How can a small protein grip a surface where oily side chains lie among charged groups and loops with exposed backbone? It must cover the oily parts while compensating each polar group it strips of water. Here that surface belongs to the PI-PLC Y-box domain of human 1-phosphatidylinositol 4,5-bisphosphate phosphodiesterase delta-3, and its partner is a 94-residue minibinder. All structures and binding effects here are inferred by computation, not observed in experiments.

Target sequence: LSALAVYCHATRLRTLHPAPNAPQPCQVSSLSERKAKKLIREAGNSFVRHNARQLTRVYPLGLRMNSANYSPQEMWNSGCQLVALNFQTPGYEMDLNAGRFLVNGQCGYVLKPACLR

Starting binder: ERFRSAEEILRALRLLREASPEEIENSQAQMQKYLKERGIQVTIVLMRLPGEPDYYVAAIEIRRIGKPDELVAVEIKEEDVVEFVREFLEKYAR

A model of the two together, with the target as the first chain:
Amino acid sequence: LSALAVYCHATRLRTLHPAPNAPQPCQVSSLSERKAKKLIREAGNSFVRHNARQLTRVYPLGLRMNSANYSPQEMWNSGCQLVALNFQTPGYEMDLNAGRFLVNGQCGYVLKPACLR
Amino acid sequence: ERFRSAEEILRALRLLREASPEEIENSQAQMQKYLKERGIQVTIVLMRLPGEPDYYVAAIEIRRIGKPDELVAVEIKEEDVVEFVREFLEKYAR
Repeated sequence: LSALAVYCHATRLRTLHPAPNAPQPCQVSSLSERKAKKLIREAGNSFVRHNARQLTRVYPLGLRMNSANYSPQEMWNSGCQLVALNFQTPGYEMDLNAGRFLVNGQCGYVLKPACLR
Repeated sequence: ERFRSAEEILRALRLLREASPEEIENSQAQMQKYLKERGIQVTIVLMRLPGEPDYYVAAIEIRRIGKPDELVAVEIKEEDVVEFVREFLEKYAR
């Protein structure tokens, strides 16, 4: 599972301590859409288990300038919590993304079924 | 602008945690339209830690057109989540 961190895009992790009761920084796995698809195909059960215990972000490749977004449904089904789409590209994938996230004011968030207990 | 107050966002956060899934999805679609129009997308994720009923991984992702994505993620008690989100978002609301 540390191999998933090897695939991460460089993401700035910041520690914010708004509460003295110890908000602790945590790791986020950051993967391109291509690498996430590969893990789903080749190690899907391990990927789901990883995503259940570590926040995972999937991002689009910048070379999708032909306006296509990848399907977020496949990533959500594997437990990825942050599925970033190219929001300049309207279409089916953006409609799915808007329909799956909980929004806190101007924000969306994901509650996995196991988290609703 | 209309949705820049951190207090309005945090109030909606508390209400959305109590709302039905259908109410949450409708509000989400409306917020995505506003964010797309302004070139900013904010995503907040709460992920419950297995075996720790009082703790979450809370993450805030800020995406802006023409700027690098920003993400912060912490393990935090549920009671502190609203304040954490408020303080982080106020940095972006100016």

Each variant is built on the running best, initially the starting binder, and compared with it. Mutations are always in the binder, and target residues are marked as such.

Problem: How would you characterise the impact of Asp80Phe on the bound state?

Solution: Its predicted stability is essentially unaltered. Asp80, in the second helix, only grazes target Asn21, so there may be little to lose. The variant cannot be placed reliably, leaving the ring's contacts unknown.

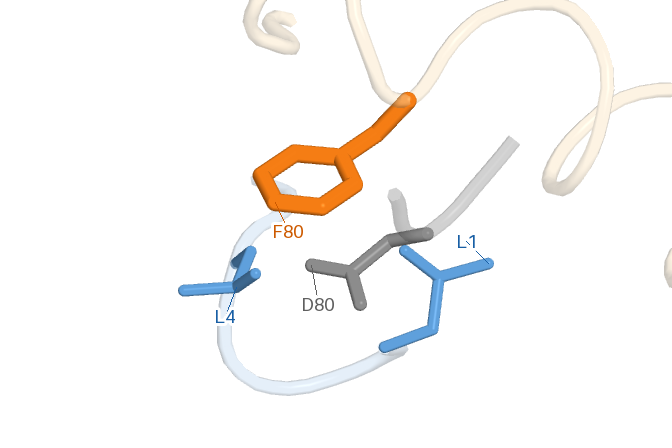
Asp80Phe near target Leu1 and Leu4, with the earlier binder overlaid on the new pose (old side chain gray, new one orange, target residues blue). Each close-up shows one of several predicted models, with close polar atoms joined by dashes; only those that persist from model to model count as bonds in the text.

Problem: The claim is that the Ile9His, Val45Leu, Leu46Asp variant outperforms the running best. Agree or disagree?

Solution: Disagree; it is predicted to bind worse. Val45, on the second strand, rests against target Gln81 and Leu82, while Ile9 and Leu46 make only glancing contact. Extra bulk or charge on this strand may be unwelcome, but the new arrangement is too uncertain to tell.

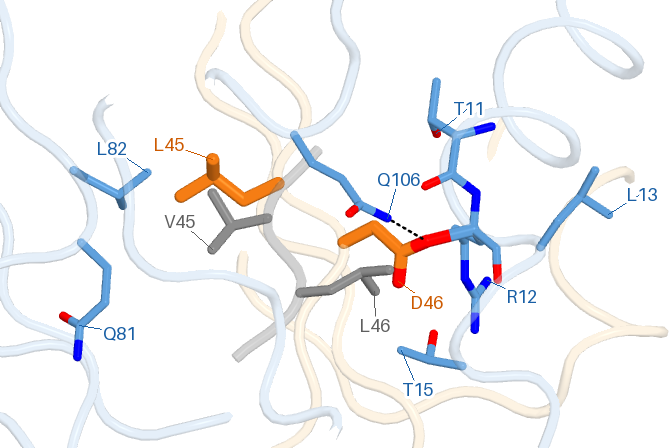
Leu46Asp and Val45Leu, with target residues including Gln81, Leu82 and Gln106.

Problem: Is predicted binding better after Ile9His alone, or not?

Solution: Not better; about unchanged. Ile9, in the first helix, brushes target Cys107, whereas histidine lies against target Tyr109 and hydrogen-bonds to it. The binder shifts, however, losing the backbone bond from Ala73 to target Cys26. This even trade points to the strand mutations as the previous variant's likelier liability.

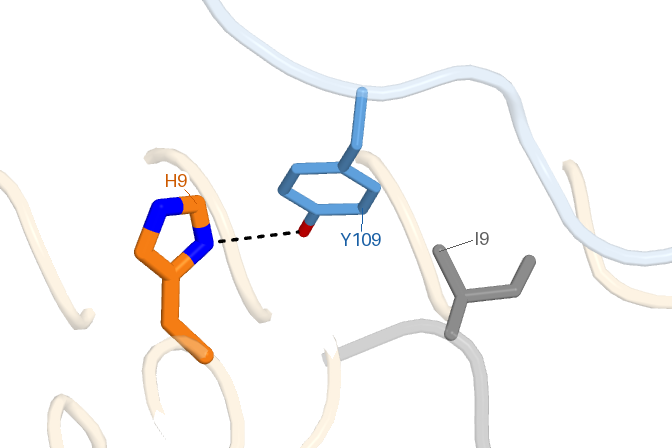
Ile9His beside target Tyr109, with the earlier binder overlaid.

Problem: Explain what Val42Phe, Thr43Ser and Val72Asp do to binding.

Solution: They are predicted to impair it. Serine removes a methyl group where Thr43 meets target Leu82, and aspartate puts charge where Val72 meets target Arg14 and Leu16. Either could spoil nonpolar packing, or the larger Phe42 could crowd the second strand; no dependable structure distinguishes these possibilities.

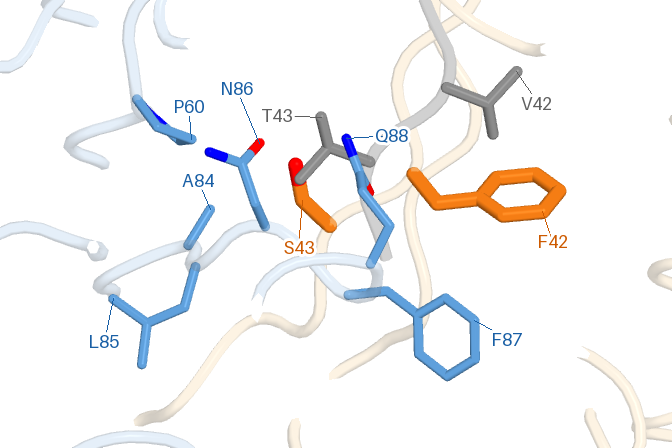
Val42Phe and Thr43Ser near target Ala84, Leu85 and Phe87, with the earlier binder overlaid.

Problem: I need a binder at least as good as the running best. Does the Arg4Phe, Ser27Ala, Glu75Thr variant clear that bar?

Solution: Yes, it roughly matches it in predicted binding. Two previously idle loop positions reach the target's N-terminal residues. Thr75 touches target Ala22 and, like Glu75, hydrogen-bonds to the backbone of target Gln24. The binder sits differently, so these contacts seem to offer an alternative fit of similar worth.

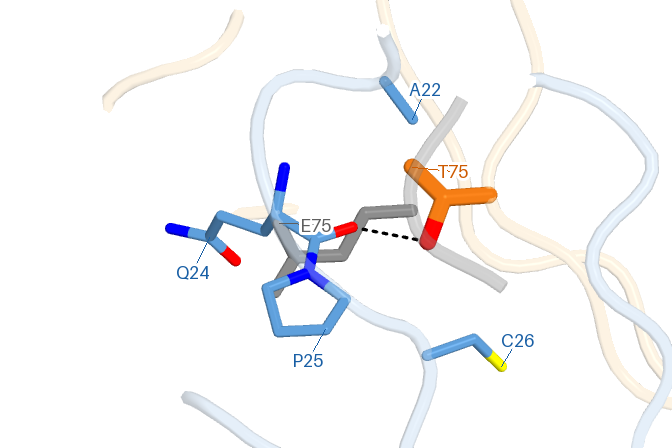
Glu75Thr with target Ala22, Gln24, Pro25 and Cys26.

Problem: How would you characterise the impact of Leu13Thr, Ile44Met and Glu75Tyr on the bound state?

Solution: It is computed to be about as stable. In a different orientation, positions 13 and 44 give up their packing and backbone bond, respectively, with target Tyr109. Apparently in compensation, Met44 meets target Phe101, and the broad Tyr75 ring covers target Tyr7, Pro23 and Cys26.

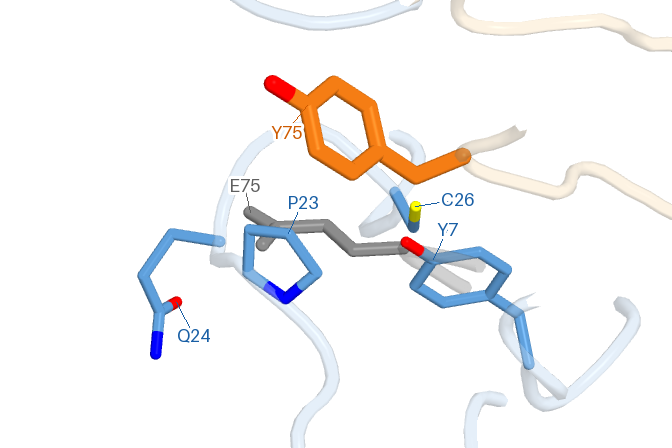
Glu75Tyr with target Tyr7, Pro23, Gln24 and Cys26.

Problem: The claim is that the Leu16Gln, Ala29Phe, Lys33Arg variant outperforms the running best. Agree or disagree?

Solution: Agree; it is predicted to bind far better and becomes the running best. On the first strand, Ala29 has no lasting contact, but phenylalanine reaches target Cys107 and Gly108. Glycine leaves backbone exposed, plausibly a good seat for a flat ring. As the binder shifts, position 16 moves from target Asn104 to Tyr109, Arg33 skims target Gln106, and Asn26 pairs its backbone with target Lys112. No single mutation can take the credit.

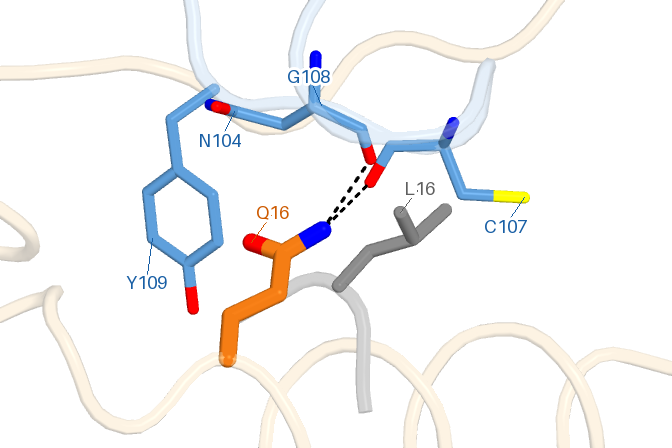
Leu16Gln with target Asn104, Cys107, Gly108 and Tyr109, with the earlier binder overlaid.

Problem: Is predicted binding better after Gln16Leu, Ile65Pro and Gly66Asp, or not?

Solution: Not; it is worse. Position 16 touches target Tyr109 either way, but Pro65 loses the hold of Ile65 on target Phe87 and Gln88. Adding rigid proline while removing flexible glycine may reshape this loop. The binder also shifts, breaking the bond from Asn26 to target Lys112.

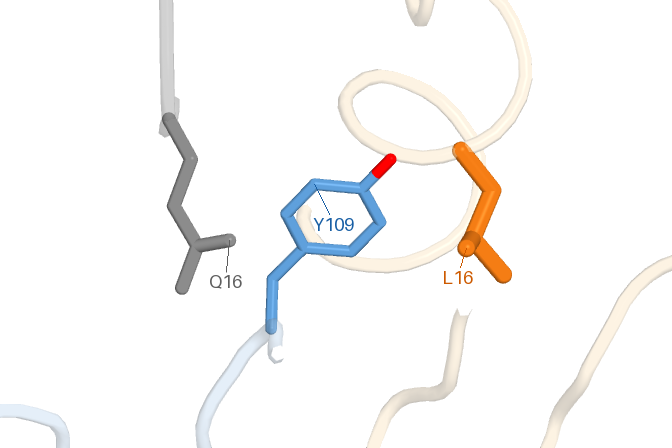
Gln16Leu beside target Tyr109, with the earlier binder overlaid.

Problem: Explain what Leu35Asp, Ile62Val and Ile76Leu do to binding.

Solution: They slightly enhance predicted binding, and all are carried forward. Strand positions 35 and 62 have no lasting target contact before or after, and Leu76 meets target Pro23 as isoleucine does. Elsewhere, Pro50 gains target Arg53 while other contacts lapse. The contacts do not clearly explain this small gain.

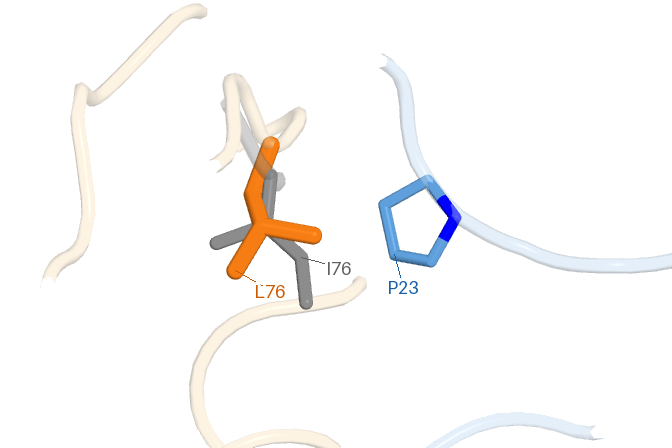
Ile76Leu beside target Pro23.

Problem: I need a binder no worse than the running best. Does the Asn26Gln, Val57Leu, Phe84Trp variant qualify?

Solution: Yes, it is predicted to be about level, though it is not kept. Gln26 turns packing against target Lys112 into a backbone bond, Leu57 adds target Gln54 to Cys26 and Leu55, and Trp84 reaches target Ala19. Losses at target Arg53 and Leu16 may offset the reach of these larger side chains.

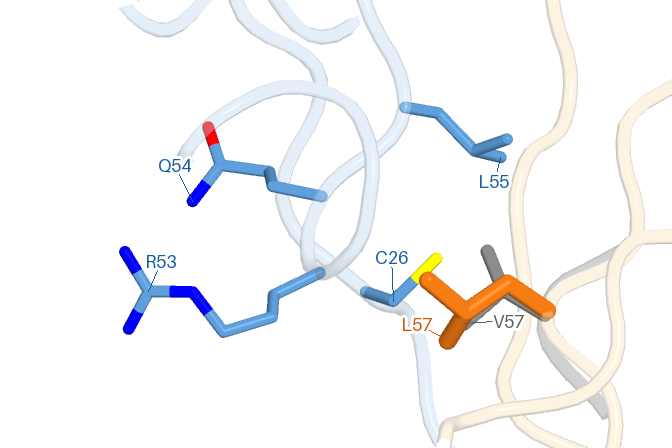
Val57Leu with target Cys26, Arg53, Gln54 and Leu55.

Problem: How would you characterise the impact of Arg63Met, Phe88Tyr and Lys91Ile on the bound state?

Solution: Its modelled stability hardly changes. On the third strand, Met63 removes a positive charge near target Arg57 and still covers target Ala84 and Phe87, but forfeits a hydrogen bond to the backbone of target Leu85. These effects may cancel. In the second helix, position 88 trades target Leu16 for a hydrogen bond with target Thr15, and Ile91 reaches target His17.

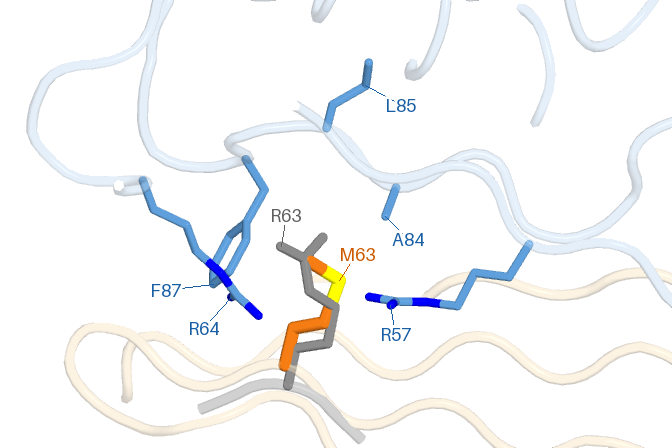
Arg63Met with target Arg57, Arg64, Ala84, Leu85 and Phe87.

Problem: The claim is that the Ala12Val, Val72Trp, Phe88Ile variant outperforms the running best. Agree or disagree?

Solution: Disagree; it is predicted to bind far worse. Val12 gains target Tyr109 and Trp72 gains target Tyr7, but Ile88 loses target Leu16. The binder shifts, and its fourth strand loses the backbone bond to target Cys26 and packing against target Pro23. Bulky tryptophan may pry that strand away, although its effect is not isolated.

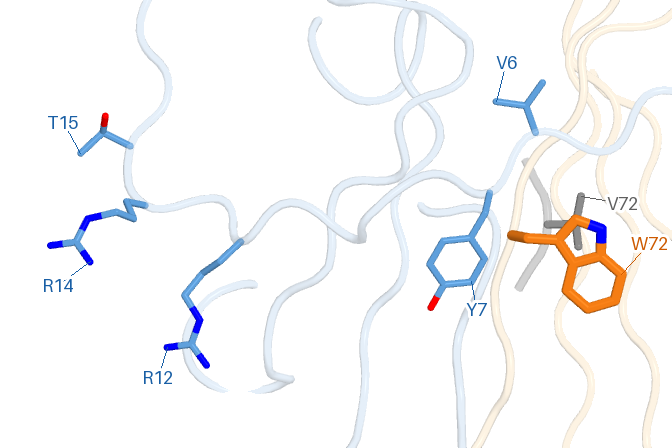
Val72Trp with target residues including Tyr7, Arg14 and Thr15.

Problem: Is predicted binding better after Gln30Ser, Gln32Val and Thr43Val, or not?

Solution: Not; it is far worse. Val32 still touches target Phe101 but lacks glutamine's amide, and the hydrogen bond to target Asn97 disappears. Position 30 switches backbone partner from target Gly108 to Val110, while position 43 stays against target Leu82. Lost polar bonding and a displaced first strand are plausible causes.

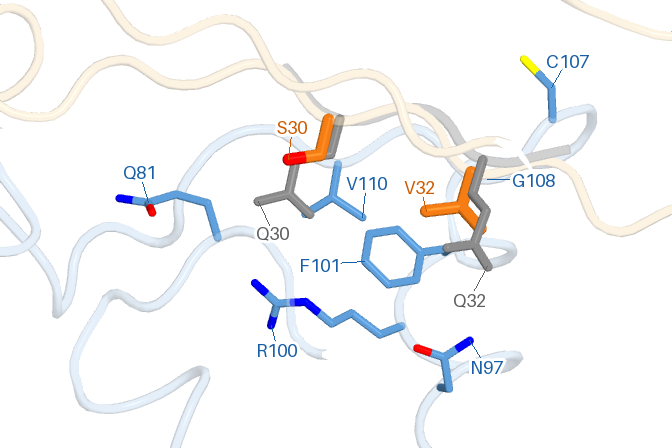
Gln30Ser and Gln32Val with target residues including Asn97, Phe101, Gly108 and Val110.

Problem: Explain what Val42Ala does to binding.

Solution: It enhances predicted binding and joins the running best. Neither side chain at this second-strand position holds the target, so the benefit is probably indirect. Gln30 gains packing against target Tyr109, while Phe88 and Tyr92 leave target Leu16. A smaller residue may let the strands settle, consistent with the poorer showing of the variant containing Phe42.

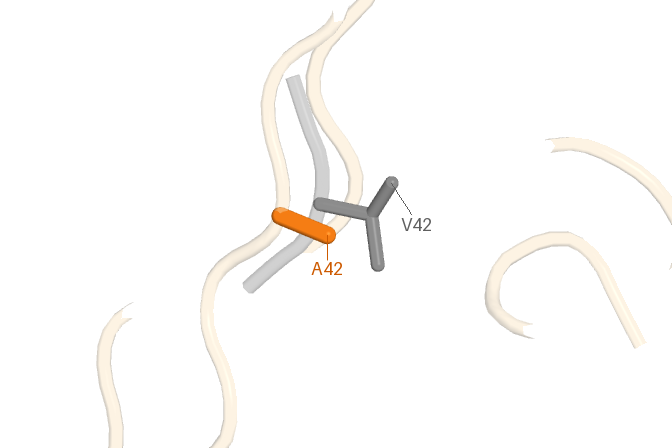
Val42Ala, with no target residue near enough to draw.

Problem: I need a binder at least as good as the running best. Does the Glu61Lys, Val72Asn, Glu75Val variant clear that bar?

Solution: No, its predicted binding falls far short. Glu61, on the third strand, forms a salt bridge with target Arg57, which lysine would be expected to repel. Asn72 puts a polar group where valine meets target Thr11 and Leu13, and Val75 alters a residue whose backbone pairs with target Gln24. Without a trustworthy placement, the cause remains uncertain.

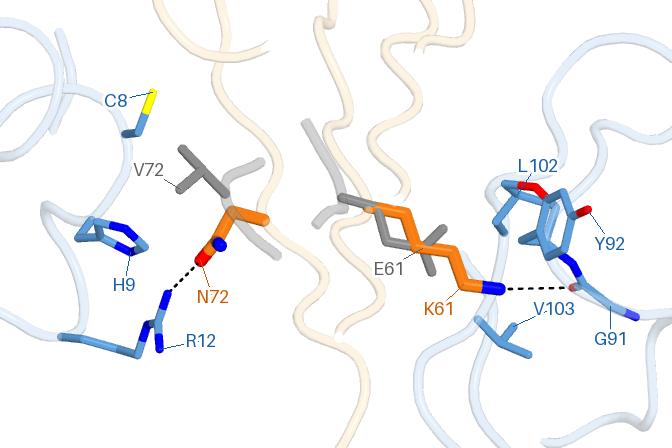
Glu61Lys and Val72Asn near target Cys8, His9, Arg12 and Tyr92, with the earlier binder overlaid.

Problem: How would you characterise the impact of Gln16Leu, Ala19Ile and Met47Arg on the bound state?

Solution: It is predicted to be destabilised. Met47, on the second strand, lies along target Ala52 through Leu55. Arginine adds hydrogen bonds to the backbone of target Asn51, Ala52 and Arg53, but these may not repay the cost of drawing its charge out of water. Leu16 and Ile19 make no lasting contact, yet could also contribute.

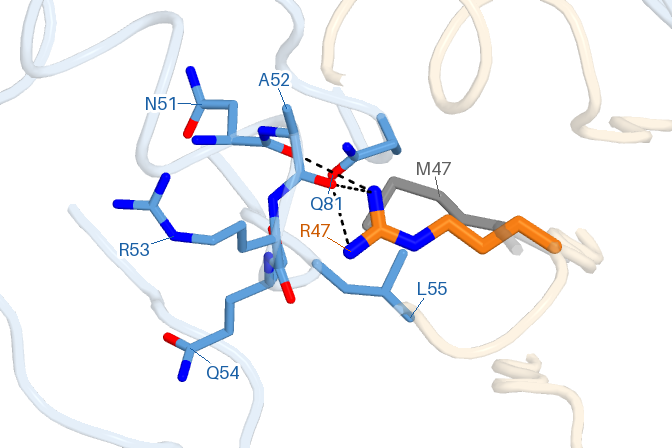
Met47Arg with target Asn51 through Leu55 and Gln81.

Problem: The claim is that the Phe29Tyr variant outperforms the running best. Agree or disagree?

Solution: Disagree; predicted binding is about equal, so Phe29 stays. Tyrosine keeps the ring on target Gly108, extends to target Tyr109 and Val110, and hydrogen-bonds to the backbone of target Cys107. Meanwhile Gln30 loses its packing against target Tyr109. The hydroxyl seems to bring no net benefit.

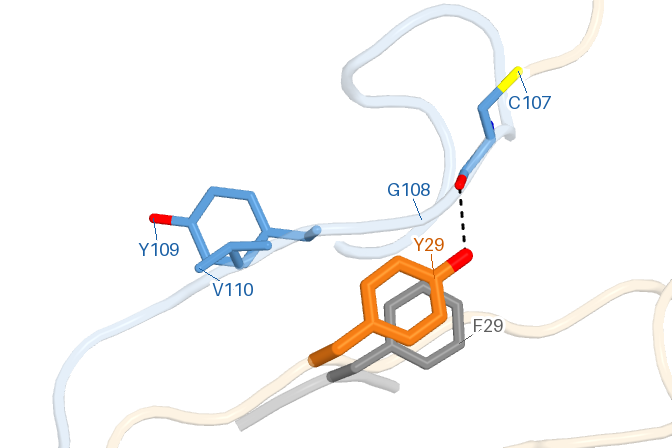
Phe29Tyr with target Cys107, Gly108, Tyr109 and Val110.

The best design overall carries Leu16Gln, Ala29Phe, Lys33Arg, Leu35Asp, Val42Ala, Ile62Val and Ile76Leu. It is predicted to bind far better than the start, with a confidently modelled interface.

Final sequence: ERFRSAEEILRALRLQREASPEEIENSQFQMQRYDKERGIQATIVLMRLPGEPDYYVAAIEVRRIGKPDELVAVELKEEDVVEFVREFLEKYAR

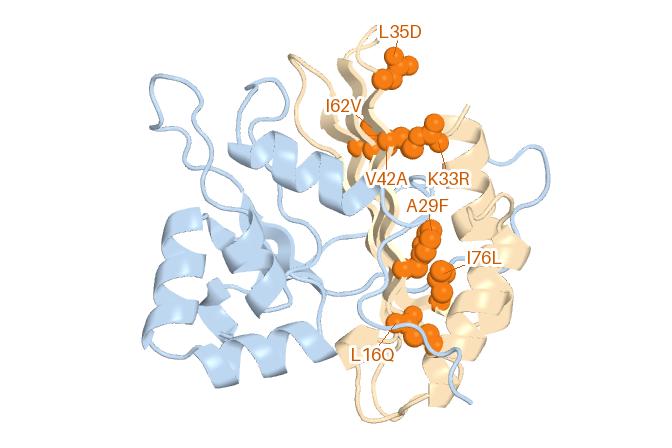
The final complex, with the target pale blue, the binder pale orange and side chains that differ from the start as orange spheres.

The predictions favor a binder whose strands pair with the target's loops: Gln30 bonds backbone to backbone with target Tyr109, Ala73 with target Cys26, and Glu75 with target Gln24. Around these bonds, they favor an aromatic ring at position 29 over target Gly108, glutamine at 32 for target Asn97, and acidic residues at 61 and 69 facing target Arg57. Uncharged side chains of moderate size supply much of the packing: Thr43 and Val45 against target Leu82, Met47 and Val57 against target Leu55, Ile65 against target Phe87, and Val72 against target Leu13. Position 42 does best small.

The changes to avoid, though inferred from combined mutations, are positive charge at 47 or 61, bulky or polar residues at 72, proline at 65, and loss of the amide at 32. Extra contacts alone do not promise better predicted binding, especially when they come at the expense of existing backbone pairing.